The target is the BMC domain of the carboxysome assembly protein CcmO from Synechococcus sp.: AIGLIETNGFPALVGAADAMLKSANVKLICYEKTGSGLCTAIVQGTVSNVTVAVEAGMYAAERIGQLNAIMVIPRPLDDLMDSLP

The starting design is an 85-residue helical minibinder: NHFLYYMFKNPGALADILTKLFPKKAKKAAPVAKAYKKEARKIGKEYIKKADAGKLSKKEAEKLIDKLHGLTDEYLPKFAKILKN

Modelled complex:
Amino acid sequence: AIGLIETNGFPALVGAADAMLKSANVKLICYEKTGSGLCTAIVQGTVSNVTVAVEAGMYAAERIGQLNAIMVIPRPLDDLMDSLP
Amino acid sequence: NHFLYYMFKNPGALADILTKLFPKKAKKAAPVAKAYKKEARKIGKEYIKKADAGKLSKKEAEKLIDKLHGLTDEYLPKFAKILKN
Repeated sequence: AIGLIETNGFPALVGAADAMLKSANVKLICYEKTGSGLCTAIVQGTVSNVTVAVEAGMYAAERIGQLNAIMVIPRPLDDLMDSLP
Repeated sequence: NHFLYYMFKNPGALADILTKLFPKKAKKAAPVAKAYKKEARKIGKEYIKKADAGKLSKKEAEKLIDKLHGLTDEYLPKFAKILKN
């Protein structure tokens, strides 16, 4: 599974990523500044671990700055995973 | 549930994030992203409306989660084809 967090601003993303990595057994597989002040982080793990991680990251992002969006993909395609930067 | 509420508030975020991660492919991905966002927003609106009204049962929430995941499963191959070189 993968979990995605988008924040407005880099400080909120850093806090979200830190919280995600500390809260569950997940791997940070993608981090990008996606333009217009938006930043995205993607973590990978089991559906359960990704859900716990994204929830923790959400609260951290909201505390630090502006959370824009979250998403969980339980079964991402290998072709999508291979394309990620 | 704060996590689910936030996820369904911006359920088209996956399409926006993917096009931002692959800016050179954004033009080709735009029609797929638009179609995905249109359908995802219908699901999100139903969730938010029922949640705000206090009319969202656990079973109904699970159905809407499954519906969003099913939509994502339908669209991920379309995104992957465009995003893969």

The site spans the target's β-sheet and the helices beside it. Binder helix 1 lies against target Val54, Met58 and Ile70. Helix 2 crosses the sheet at target Leu4, Glu6 and Thr34, and helix 4 follows the target from Met71 to Leu80. All structures and outcomes here come from computation, and none reflects a measured affinity. Each design is made from the running best, initially the starting design.

## Design 1: H2L/M7I/K20R/L76Y

Binder His2 hydrogen-bonds to target Glu62, Met7 touches target Ile70 and Met71, Lys20 pairs with target Glu6, and Leu76 rests against target Leu77 and Leu80. The combination is probably a poorer predicted binder and is set aside.

Ile7 and Arg20 keep their predecessors' partners, and Tyr76 adds a hydrogen bond to the backbone of target Leu77. Leu2 cannot hydrogen-bond to target Glu62, though binder Tyr6 does so instead, giving up its bond to the backbone of target Leu67. That rearrangement may be costly, but no change is isolated.

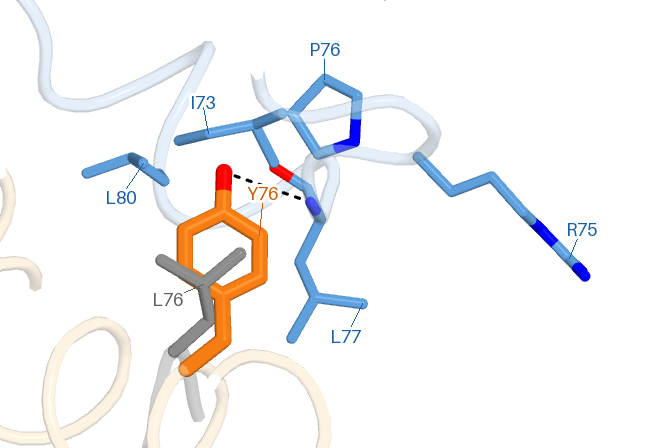
L76Y beside target Ile73, Pro76, Leu77 and Leu80, with the old side chain gray, the new one orange and target residues blue. Here and below, any dashes link polar atoms that lie close in one sampled model; the text follows the consensus of the predictions, so the two can differ.

## Design 2: H2N/P11L/F22H/H69I

Binder His2 meets target Met58, Tyr59 and Glu62, while Pro11 grazes target Met71. Phe22 lies against target Ser83 and Leu84, and His69 against target Pro74. Predicted binding is weaker, so the running best stands.

Asn2 hardly reaches the target, Leu11 remains peripheral, and Ile69 has no lasting contact. His22 bonds to the backbone of target Ser83 but leaves Leu84. Losing ring contacts at several places plausibly adds up.

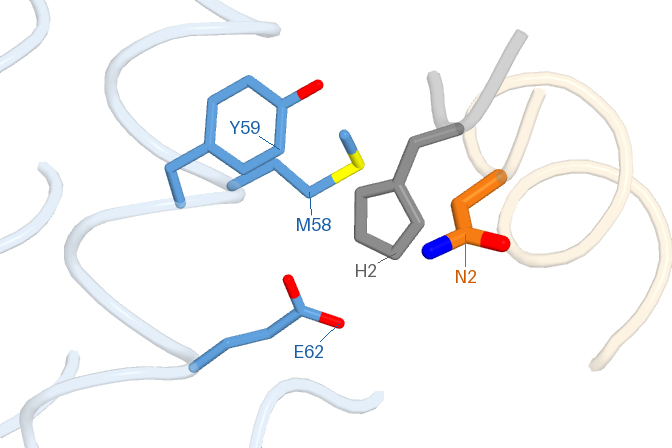
H2N near target Met58, Tyr59 and Glu62.

## Design 3: L21N

Leu21, in binder helix 2, sits on the target strand carrying Glu32 and Thr34. This single change comes out far behind in the prediction and is dropped.

The binder can no longer be placed reliably, so its new contacts are unknown. Leucine probably covers the nonpolar parts of those side chains, where a buried amide would shed water without finding good hydrogen-bond partners.

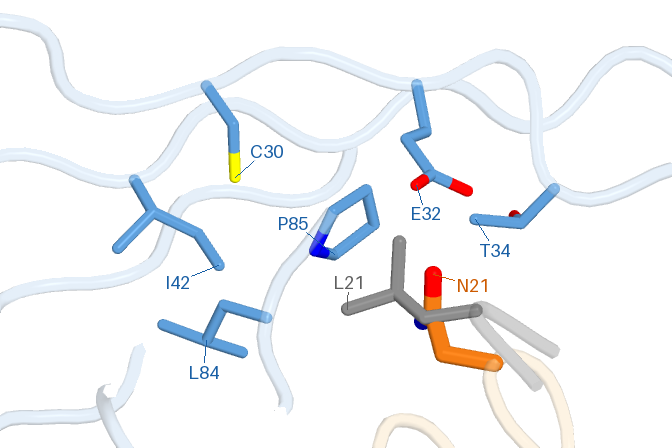
L21N among target Cys30, Glu32, Thr34 and Ile42.

## Design 4: D73Y

Asp73, in binder helix 4, has no consistent target partner. Predicted binding is essentially unchanged, and the change is not kept.

Tyr73 hydrogen-bonds to the backbone of target Arg75. At the interface rim, such a bond may do little more than replace one to water.

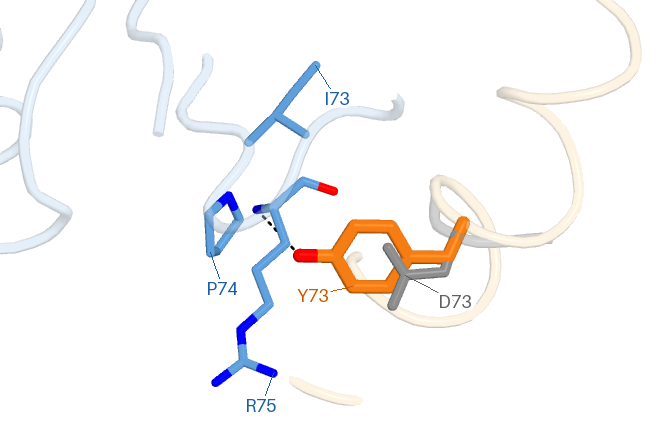
D73Y beside target Ile73, Pro74 and Arg75.

## Design 5: I17G/H69M/L76Y/L83N

Binder Ile17 touches target Leu4, Glu6 and Thr40. In helix 4, His69 meets target Pro74, Leu76 meets target Leu77 and Leu80, and Leu83 brushes target Leu80 and Ser83. The result is a much poorer predicted binder and is discarded.

No dependable model of the complex emerges. Glycine is a reasonable suspect, since it removes a side chain from the sheet contact and tends to destabilize helices, but the other changes may contribute.

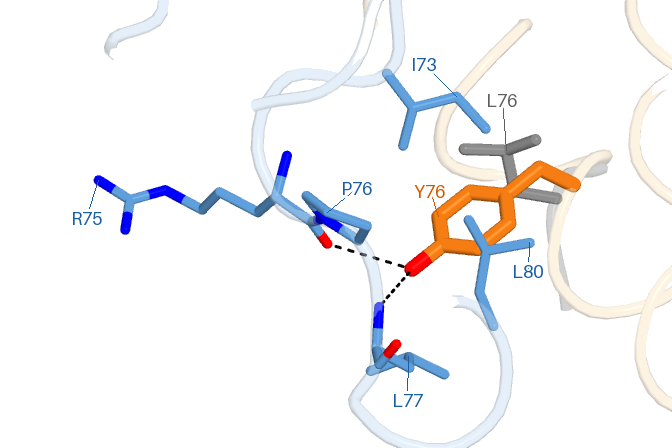
L76Y near target Ile73, Leu77 and Leu80, with the old binder laid onto the new pose.

## Design 6: P11W

Pro11, in the loop between binder helices 1 and 2, makes only glancing contact with target Met71. Predicted binding is sharply reduced, and proline stays.

The binding arrangement becomes uncertain. So slight a contact does not explain the loss; proline may shape the turn, or tryptophan may be too large for it.

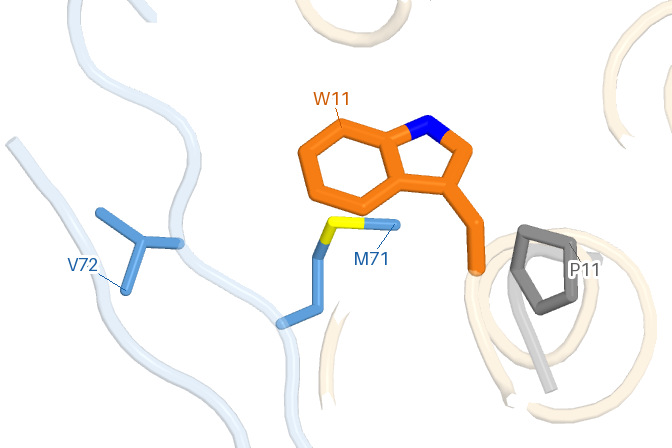
P11W near target Met71 and Val72.

## Design 7: L76F

Binder Leu76 nestles against target Leu77 and Leu80. The change is predicted to be harmful and is not carried forward.

The modelled placement is too uncertain to give contacts. Phenylalanine is also hydrophobic, so size or shape is the likelier problem. Both designs containing Tyr76 fit that reading, though neither isolates it.

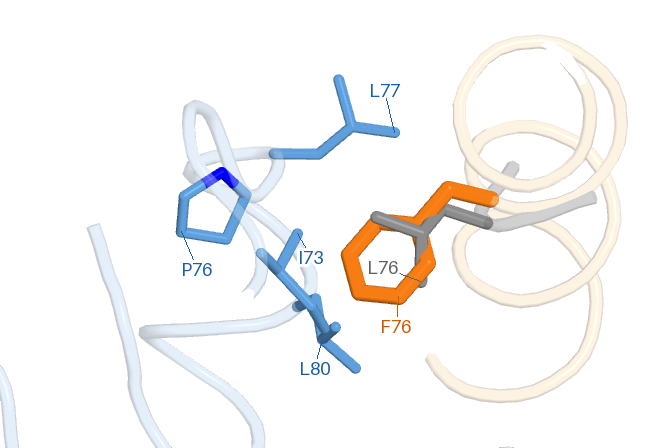
L76F beside target Ile73, Pro76, Leu77 and Leu80.

## Design 8: L83S

Leu83, near the end of binder helix 4, only skims target Leu80 and Ser83. The change is predicted to be harmless, but the running best stays as it is.

The new serine hydrogen-bonds to target Ser83. This edge position probably contributes little with either side chain.

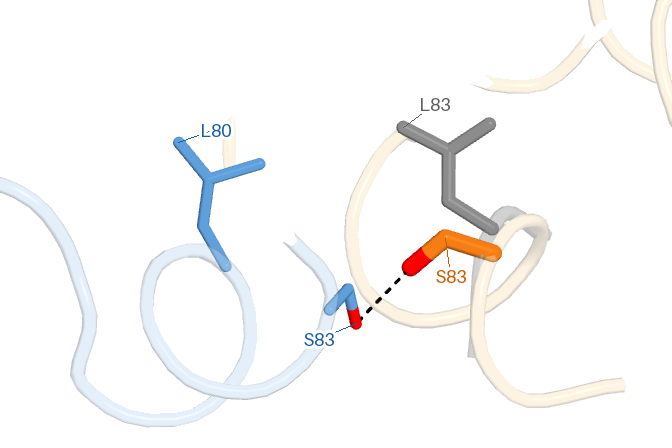
L83S near target Leu80 and Ser83.

## Design 9: F3L/Y6Q/T72V

Binder Phe3 sits among target Thr51, Val54, Glu55 and Ile70. Tyr6 touches target Leu67, Asn68 and Ile70, bonding to the Leu67 backbone, and Thr72 lies against target Ile73. Predicted binding is much stronger, and this becomes the running best.

Leu3 contacts target Val54, Glu55, Met58 and Ile70. Gln6 lies against target Met58 and Leu67 without the old hydrogen bond, and Val72 still meets target Ile73. Smaller side chains may let helix 1 seat more comfortably, while valine replaces a hydroxyl with a methyl beside a hydrophobic partner. The credit cannot be divided among the three.

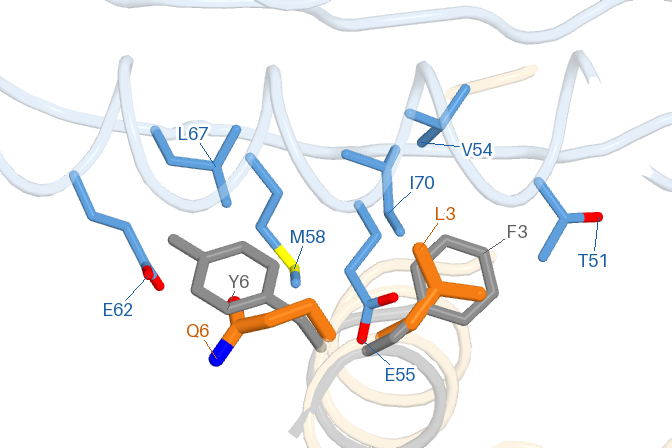
F3L/Y6Q with target Val54, Glu55, Met58, Leu67 and Ile70.

## Design 10: K20R

Binder Lys20 forms a salt bridge with target Glu6 and touches target Thr34. The design comes out about level in the prediction, so lysine remains.

Arg20 keeps both contacts and also reaches target Leu38. Either long, positive side chain appears to serve.

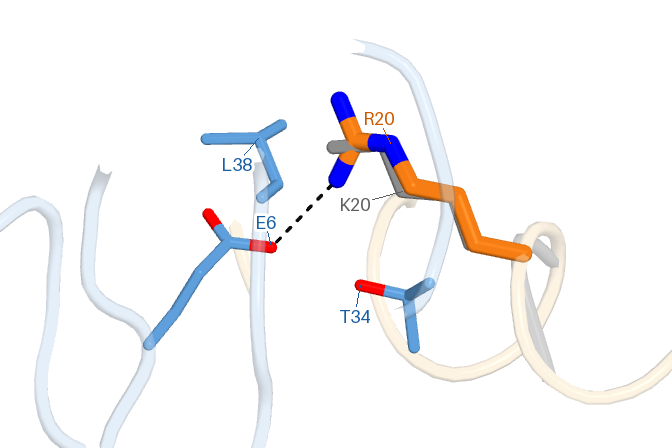
K20R with target Glu6, Thr34 and Leu38.

## Design 11: N1H/K20R/K27E/L68F

Binder Asn1 and Lys27 have no regular target contact, Lys20 pairs with target Glu6, and Leu68 touches target Met71. Predicted binding is improved, and all four changes enter the running best.

His1 and Glu27 stay off the interface, Arg20 keeps the salt bridge and adds target Leu38, and Phe68 lies against target Met71. Aromatic rings pair well with methionine, and K20R alone makes little difference, so L68F is a plausible source of the gain. Indirect effects of the other changes remain possible.

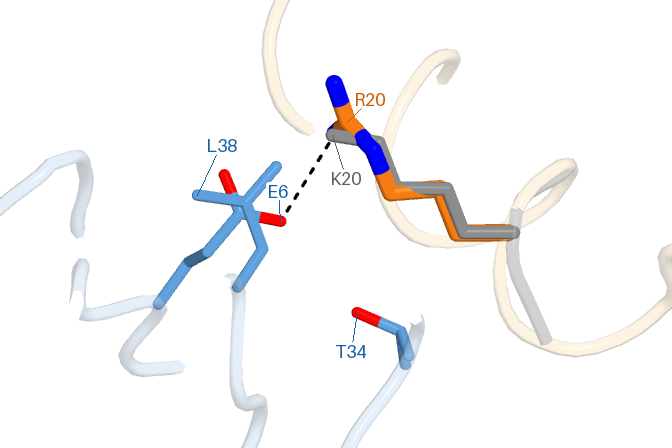
K20R beside target Glu6, Thr34 and Leu38.

## Design 12: H2W/M7L/L83H

Binder His2 rests on target Met58 and Tyr59, Met7 spans target Ile70 and Met71, and Leu83 just reaches target Leu80. This design falls far behind in the prediction and is set aside.

Trp2 retains only target Met58, Leu7 retains only target Met71, and His83 grazes target Ser83. Binder Gln6 also loses target Ile70, and binder Asn10 loses its bond to the backbone of target Asn68. The pattern suggests a poorly seated helix 1, without showing which change is responsible.

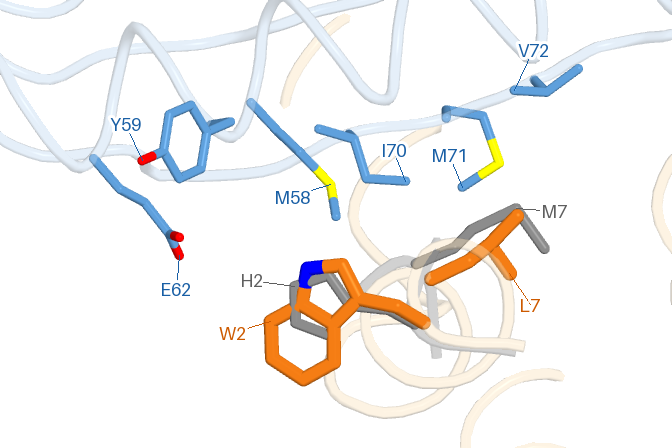
H2W/M7L with target Met58, Tyr59, Ile70 and Met71.

## Design 13: L4F

Leu4, in binder helix 1, makes no sustained contact with the target. The variant is a better predicted binder and takes over as the running best.

Phe4 has no steady target partner either, so the contacts do not explain the gain. The larger ring might support helix 1 through packing within the binder.

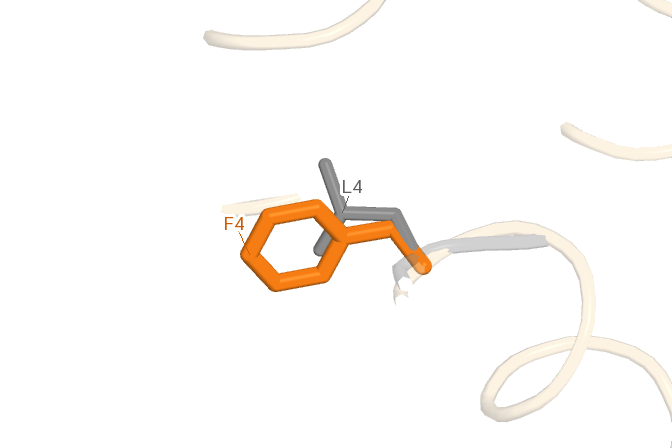
L4F, with no target residue close enough to be drawn.

## Design 14: H69F

His69, in binder helix 4, lies against target Pro74. Predicted binding is reduced, and histidine is retained.

Phe69 still touches target Pro74. Farther away, binder His1 gains target Met58 and Glu62, while binder Asn10, Ile17 and Leu21 lose target Ala69, Thr40 and Pro85, respectively. The binder may shift as a whole, but the local contact gives no clear cause.

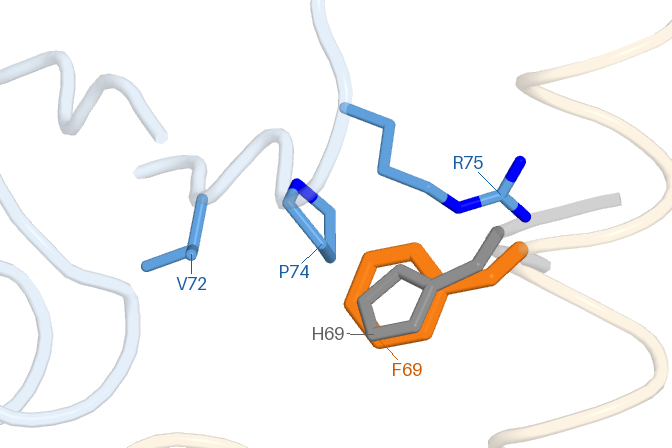
H69F beside target Val72, Pro74 and Arg75.

## The overall best

Design 13 carries N1H/F3L/L4F/Y6Q/K20R/K27E/L68F/T72V. It is a far better predicted binder than the start, with a confidently modelled interface.

Its sequence is: HHLFYQMFKNPGALADILTRLFPKKAEKAAPVAKAYKKEARKIGKEYIKKADAGKLSKKEAEKLIDKFHGLVDEYLPKFAKILKN

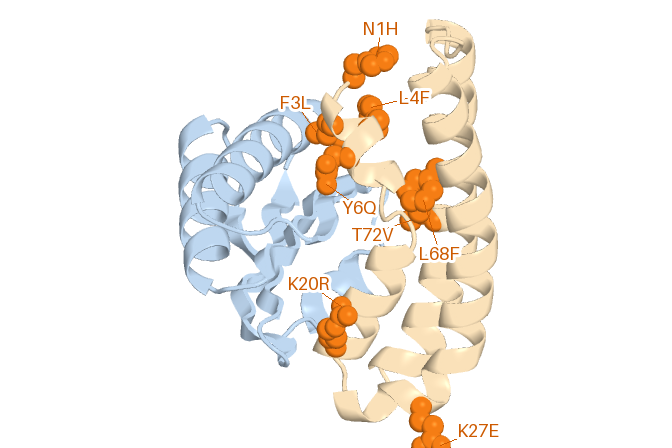
The final complex, with the target pale blue, the binder pale orange and side chains that differ from the start as orange spheres.

## What this target wants

On binder helix 1, the predictions favor moderately sized side chains facing target Val54, Met58 and Ile70: Leu3 and Gln6, tested together with Val72. They also favor phenylalanine at position 4, away from the interface. His2 and Met7 look worth keeping, though their replacements are tested only in combination.

Across the sheet, the favored design has hydrophobic Ile17 and Leu21 on helix 2, with lysine or arginine at position 20 opposite target Glu6. On helix 4, it places Phe68 against target Met71, His69 against target Pro74, Val72 against target Ile73, and Leu76 against target Leu77.

The predictions argue against asparagine at binder position 21, tryptophan at 11, phenylalanine at 69 or 76 and, less directly, glycine at 17. New hydrogen bonds from rim positions 73 and 83 bring no clear predicted gain, so side-chain fit appears to matter more here than added polar contacts.